The target is pyrrolidone-carboxylate peptidase from Cyanophyceae, possibly a single domain of it. The site is a mostly helical surface that mixes nonpolar and charged side chains.

Target sequence: MLLTTFAPWRAHQISNAADDLIVHLQRQQQIPAGTTVLRQIPVSFELAPLRVMAKLVELRPPVVVCCGMAEKRSYLHLERYGKGEDGALETSLPLDSLLVDTHVTAISDCAGTYVCNHLYYRLLGAIAQYHWPTQALFVHIPPLTPVTQPLLAHDLALILQRLGSLKP

Starting minibinder, 77 residues: QKYRFSDKTGNLTLDELVDLATDFFKKTDSPTSVDFYQLSDDTFVFVFRNKDGTLVFVYDLDGDDDDDPLVYVIELD

Structure prediction before any mutation:
């Protein structure tokens, strides 16, 4: 599995909530064995696809999971679609099965209009166009608080374990 | 159009590729685009465009060494 996080994208930010949560799971040894973690990819329409796709074609993993922060959300969101100029592209992953026993996770139908959605659209587009065996998911992570972090960590760890068990 | 061939002996890391692309985009405030192509099972191309030119990365996993990909950089005016 390839697992990615974005760098902070605002001048006042020291870190990114998605990256912070992944670091927390690494420290708790809750990232599946054999996972390559690519942290702090640039928040750039051009550079994010380069960074992730170059690593993806090198590793050719069964699944790629990209994580980004969603400042205005309260739930962890599994994104169903990446949207672009040619319409919407849907993940091939069984999102409803990934939600089982989660507490603060939902499916989202819109990843927004910025770098997160653009990266997702480009990944899904390449997989479809070139018939890659890799499946892709984008996960939006809300801001972390002392109250919410344990619930978000539980849900993300459960989802990553399920995704880490997938075969090509 | 001018072509500048970059013959890579050894390996560019992903960070080095990102640095090259960053420098290309810093030269302009104009809209930019990126396209991705798979030419074969082991050959991939990124095409980066701005108002002033085109930067092409050819990423070849089937290079001279099984452990290390080759990267060629082509600059177009």
């Amino acid at each position: 599995m390839l697992l990615t996080t974005f760098a902070p994208w605002r001048a006042h930010q020291i870190s990114n909530a998605a990256d912070d949560l992944i670091v927390h799971l690494q420290r708790q040894q809750q990232i599946p064995a054999g996972t390559t973690v690519l942290r702090q990819i640039p928040v750039s329409f051009e550079l994010a696809p380069l960074r992730v796709m170059a690593k993806l074609v090198e590793l050719r993993p069964p699944v790629v999971v990209c994580c980004g922060m969603a400042e205005k959300r309260s739930y962890l969101h599994l994104e169903r679609y990446g949207k672009g100029e040619d319409g919407a592209l849907e993940t091939s992953l069984p999102l409803d099965s990934l939600l089982v026993d989660t507490h603060v996770t939902a499916i989202s139908d819109c990843a927004g209009t910025y770098v997160c959605n653009h990266l997702y659209y480009r990944l899904l587009g390449a997989i479809a166009q070139y018939h890659w065996p890799t499946q892709a998911l984008f996960v939006h992570i809300p801001p972390l608080t002392p109250v919410t972090q344990p619930l978000l960590a539980h849900d993300l760890a459960l989802i990553l374990q399920r995704l880490g068990s997938l075969k090509p | 159009q001018k072509y500048r061939f970059s013959d890579k002996t050894g390996n560019l890391t992903l960070d080095e590729l990102v640095d090259l692309a960053t420098d290309f985009f810093k030269k302009t405030d104009s809209p930019t685009s990126v396209d991705f192509y798979q030419l074969s099972d082991d050959t991939f191309v990124f095409v980066f465009r701005n108002k002033d030119g085109t930067l092409v990365f050819v990423y070849d996993l089937d290079g001279d060494d099984d452990d290390d990909p080759l990267v060629y950089v082509i600059e177009l005016d």

All structures and outcomes here are computed predictions, and no affinity is measured. The starting design is the current lead at the outset. The model cannot place it reliably on the target, so its contacts are unknown.

## Trial 1

F36I+Y37R replaces neighbouring aromatics in the binder's first strand with a branched aliphatic residue and a positive one. The variant is a poorer predicted binder than the current lead. Its placement stays uncertain, so no contact explains the drop.

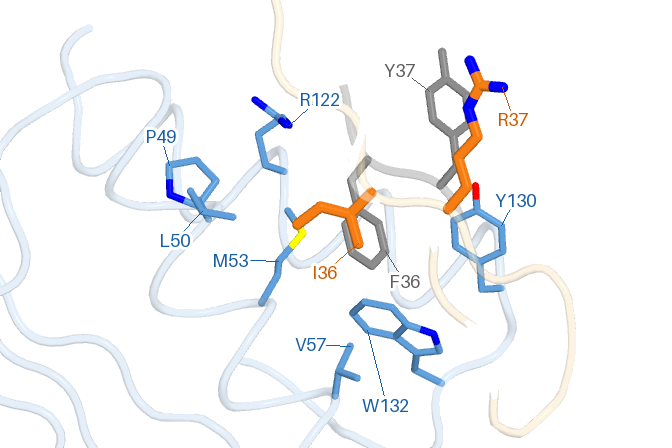
F36I+Y37R, with old side chains gray and new ones orange, near target Met53, Arg122 and Tyr130 in blue. The close-ups each come from a single predicted structure, whose polar contacts are dashed; a bond that most other predictions lack is treated as absent in the text.

## Trial 2

A21T+Y59E enlarges Ala21 in the binder's helix and swaps the ring of Tyr59, in its third strand, for an acid. By the model, this design is less likely to bind. No dependable pose emerges to show why.

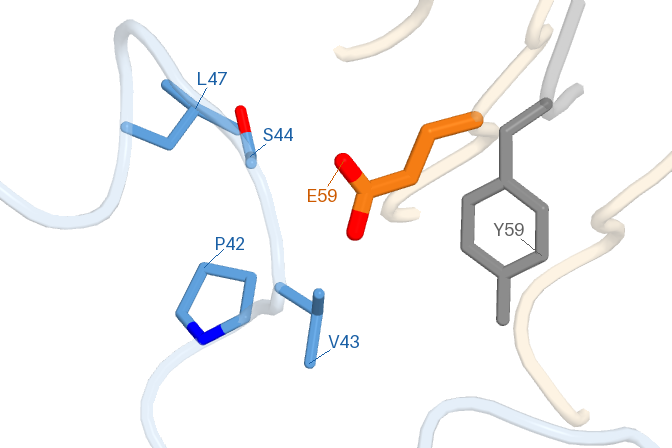
Y59E near target Pro42, Ser44 and Leu47, with the old binder laid onto the new pose.

## Trial 3

D41G+F44D removes a charge from a binder loop and adds one in place of Phe44 in the second strand. The result is a poorer predicted binder, with contacts still unresolved. Aspartate generally suits strands badly, which may contribute.

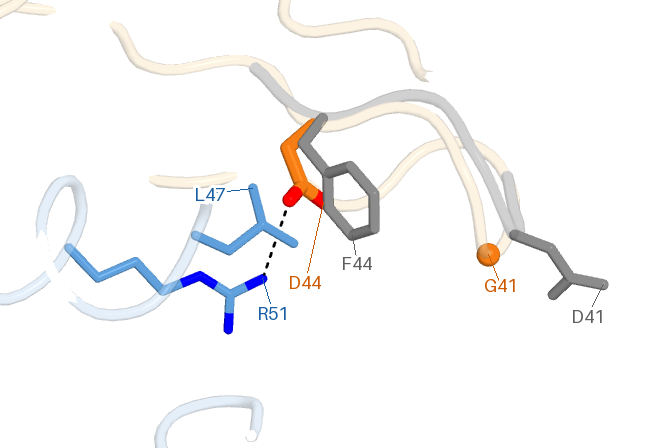
D41G+F44D with target Leu47 and Arg51, the old binder superposed on the new pose.

## Trial 4

F36Y+L61N adds a hydroxyl to the binder's Phe36 and makes its loop residue Leu61 polar. The model rates the pair less likely to bind than the current lead. With no reliable placement, the cause remains open.

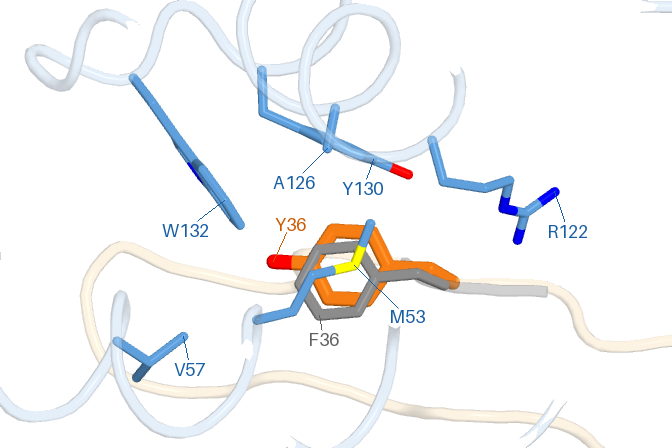
F36Y near target Met53, Tyr130 and Trp132.

## Trial 5

Q38E+F46E puts acids in the binder's first and second strands, replacing an amide and an aromatic ring. A poorer predicted binder results, and its pose is uncertain. Extra negative charge on an already acidic chain could be unfavorable.

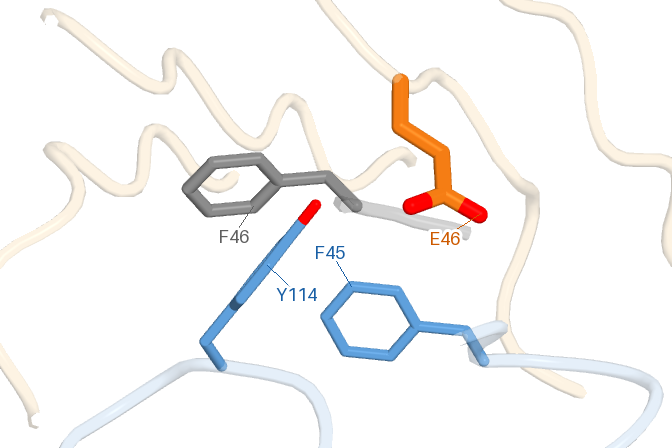
F46E near target Phe45 and Tyr114, with the old binder overlaid on the new pose.

## Trial 6

L14Y+Y37M brings a ring into the binder's helix and takes one out of its first strand. Binding becomes less likely, by the model. There are no trustworthy contacts to interpret, and the starting design remains the current lead.

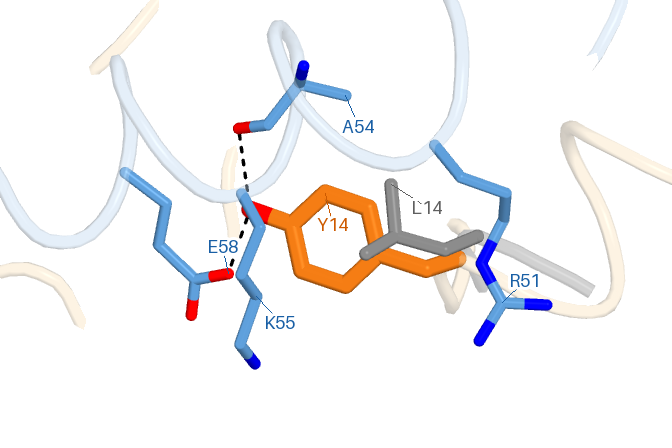
L14Y near target Arg51, Ala54, Lys55 and Glu58.

## Trial 7

T9D+V18I makes the binder's loop residue Thr9 acidic and lengthens Val18, in its helix, by one carbon. Predicted binding is about unchanged, and neither mutation is kept. Ile18 rests against target Leu50 and Arg51, while Asp9 finds no consistent partner. A plausible nonpolar contact does not by itself make a better design.

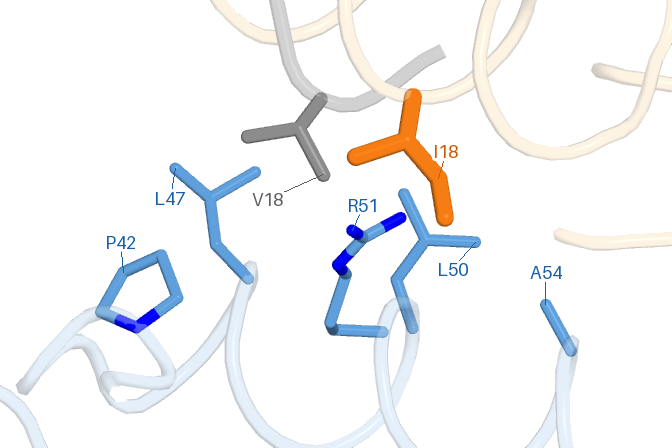
V18I near target Leu47, Leu50 and Arg51.

## Trial 8

F44M+F46L exchanges two rings in the binder's second strand for nonaromatic, hydrophobic side chains. This is a poorer predicted binder than the current lead. Ring shape or bulk may matter here, though the pose is too uncertain to confirm it.

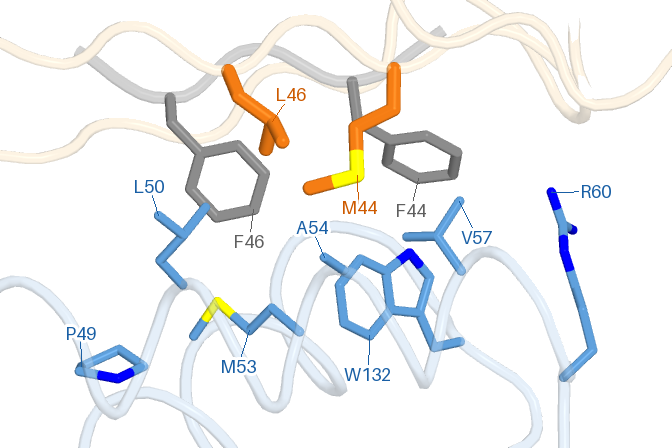
F44M+F46L near target Leu50, Met53, Ala54 and Val57.

## Trial 9

T32Y+F57V adds a ring to a binder loop and removes one from the third strand. The variant is about as likely to bind, by the model, so the current lead stays. Tyr32 hydrogen-bonds to target Ser44 and lies against Glu46, while Val57 makes no lasting contact. The two effects might cancel, or both might be small.

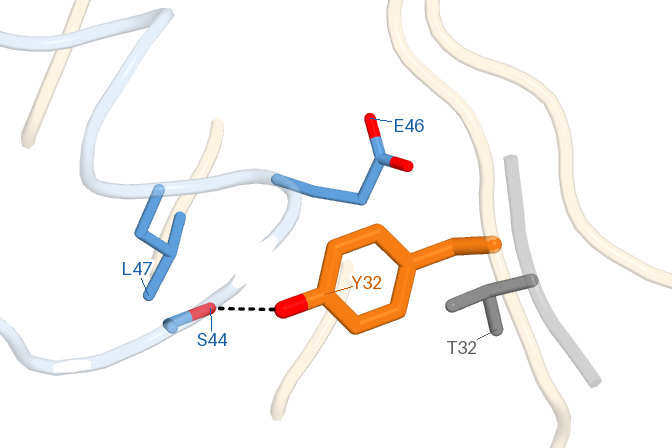
T32Y beside target Ser44, Glu46 and Leu47.

## Trial 10

Y37I+F48Y makes the binder's Tyr37 aliphatic and adds a hydroxyl to Phe48 in its second strand. The model judges it less likely to bind. The complex remains ill defined and offers no explanation.

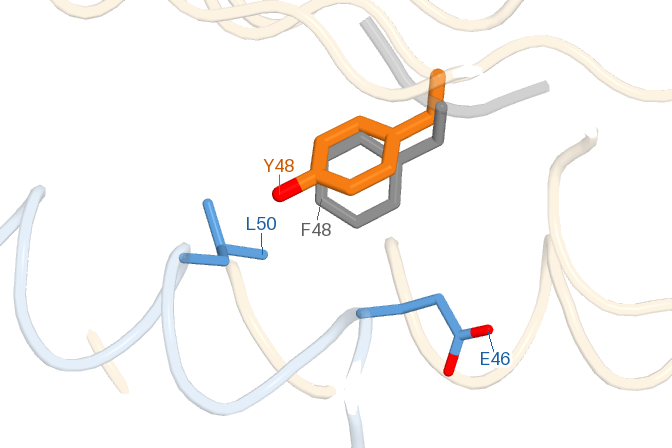
F48Y near target Glu46 and Leu50.

## Trial 11

Y37F+L61Y strips the hydroxyl from the binder's Tyr37 and puts a bulkier ring at loop position 61. It comes out a poorer predicted binder. Its contacts cannot be assigned, and neither mutation can be blamed alone.

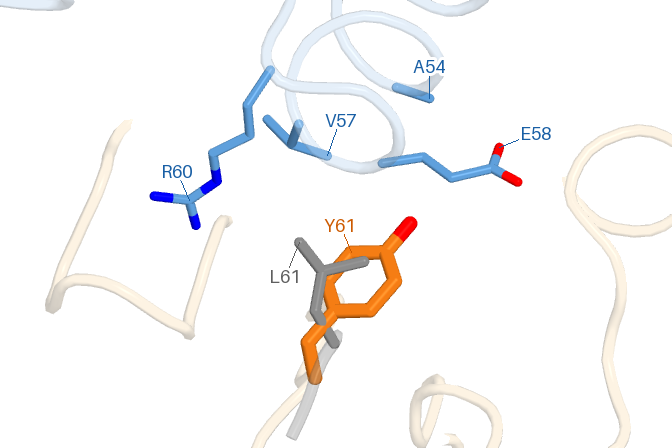
L61Y near target Val57, Glu58 and Arg60.

## Trial 12

T22D+F25I alters two positions about a turn apart in the binder's helix, making Thr22 acidic and Phe25 smaller and branched. The variant is a far better predicted binder and becomes the current lead.

Asp22 sits against target Leu47, and Ile25 against Glu46 and Leu47. Isoleucine may let the helix settle where the larger ring fits less easily. An acid beside leucine has no obvious chemical advantage, but the mutations arrive together and their contributions cannot be separated.

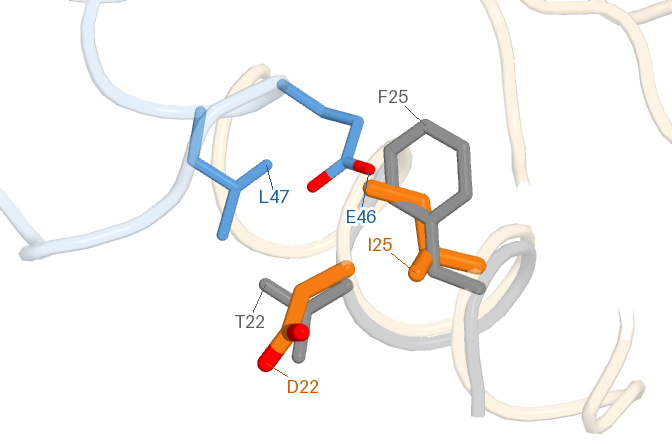
T22D+F25I beside target Glu46 and Leu47.

## Trial 13

L17K+L61H replaces two binder leucines. In the current lead, helix residue Leu17 only grazes target Leu50, and loop residue Leu61 rests on Val57 and Glu58. By the model, the variant is far less likely to bind, and it is dropped.

The binder no longer has a reliable position. Lysine may bring charge too near a nonpolar patch or disturb the binder's own packing, and the more polar histidine may cover target Val57 less well.

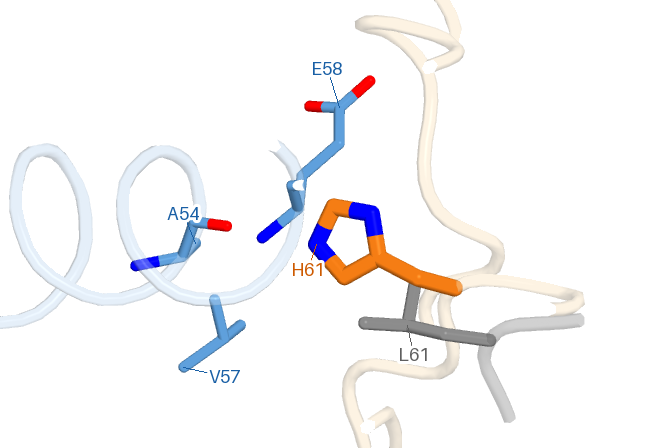
L61H near target Ala54, Val57 and Glu58, with the variant laid onto the earlier design's pose.

## Trial 14

D22F+V34M changes the binder's helix and first strand. Asp22 touches target Leu47, while Val34 lies against Glu46 and forms a backbone hydrogen bond with Arg122. The pair gives a better predicted binder, which takes over as the current lead.

Phe22 still meets Leu47, now with a nonpolar ring that probably suits leucine better. Met34 keeps both of valine's contacts and also reaches target Pro49, plausibly through its greater length. Either mutation, or both, could supply the gain.

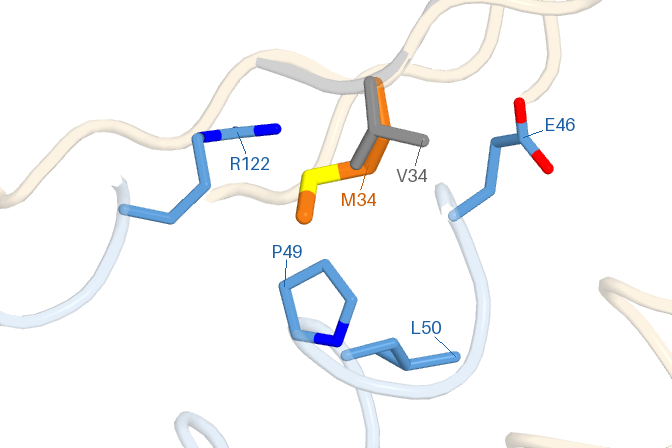
V34M near target Glu46, Pro49, Leu50 and Arg122.

## Trial 15

F5T+D35G shrinks two binder residues. Phe5, in a loop, has no regular target partner, and Asp35, in the first strand, just brushes target Arg122. Predicted binding stays roughly level, so the current lead is retained.

Thr5 and Gly35 are as marginal to the interface as the residues they replace. Elsewhere, binder Gln1 now touches target Glu58, Tyr3 hydrogen-bonds to the same glutamate, and Val18 meets target Leu50. These extra contacts bring no clear benefit.

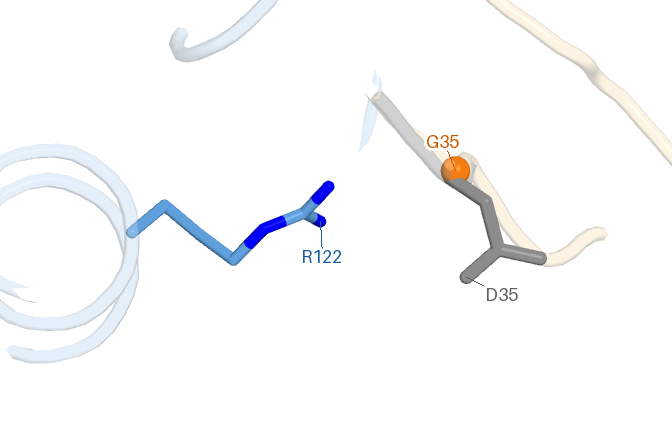
D35G beside target Arg122.

## Trial 16

F36L+F46K replaces two rings on the binder's strands. Phe36 contacts target Met53, Tyr130 and Trp132, and Phe46 covers Leu50, Met53 and Ala54. The result is a far poorer predicted binder, and neither mutation is carried forward.

The model can no longer place the binder with confidence. Lysine would put a charge against a nonpolar surface, and leucine may fill the space beside the target's aromatics less fully. Either could account for the loss.

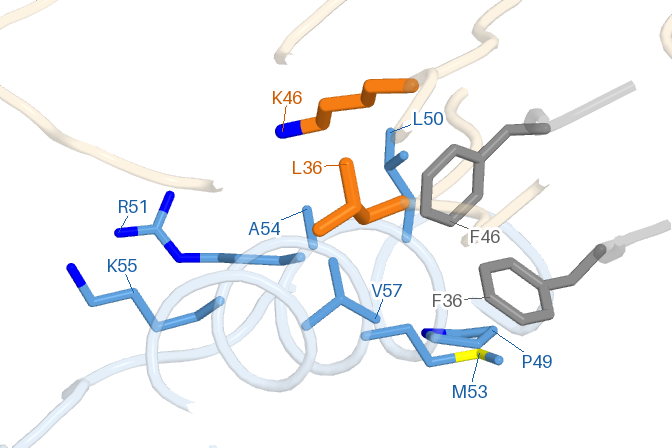
F36L+F46K near target Leu50, Met53 and Ala54, with the variant superposed on the earlier design's pose.

## What the target favors

The best design is that of trial 14, a far better predicted binder than the start, with a confidently modelled interface. It differs from the starting sequence by T22F+F25I+V34M.

Final sequence: QKYRFSDKTGNLTLDELVDLAFDFIKKTDSPTSMDFYQLSDDTFVFVFRNKDGTLVFVYDLDGDDDDDPLVYVIELD

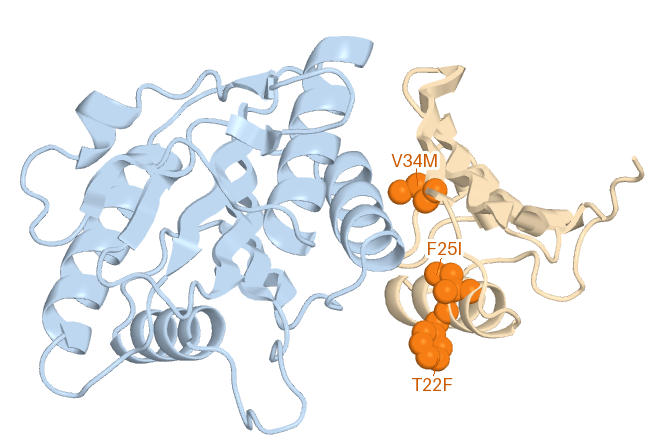
The whole final complex, with the target pale blue, the binder pale orange and the side chains of T22F+F25I+V34M as orange spheres.

The predictions favor broad nonpolar coverage of the target's helical surface from Glu46 to Glu58. On the binder's helix, Val18, Phe22 and the compact Ile25 gather around target Leu47, while Leu14 meets Leu38 and Arg51. The long, flexible Met34 reaches target Pro49. Support for positions 22, 25 and 34 comes only from paired mutations.

The binder's strands supply aromatic rings. Phe36 lies against target Met53, Tyr130 and Trp132; Phe46, Phe48 and Phe57 share target Leu50; and Phe44 and Tyr59, with loop residue Leu61, cover target Val57.

Polar contacts complete the modelled interface. Binder Asp15 and Asp42 form salt bridges with target Arg51 and Arg60, respectively, though neither is tested by mutation. Binder Gln38 hydrogen-bonds to Trp132, and Tyr59 to Glu58. Backbone hydrogen bonds link binder positions 34, 38 and 41 to target Arg122, Tyr130 and Arg60.

The predictions disfavor putting charged or polar side chains into the nonpolar face, or shrinking its strand aromatics, most clearly in the pairs at binder positions 17 and 61 and at 36 and 46. They favor keeping hydrophobic residues there, with acids placed where they can meet the target's arginines.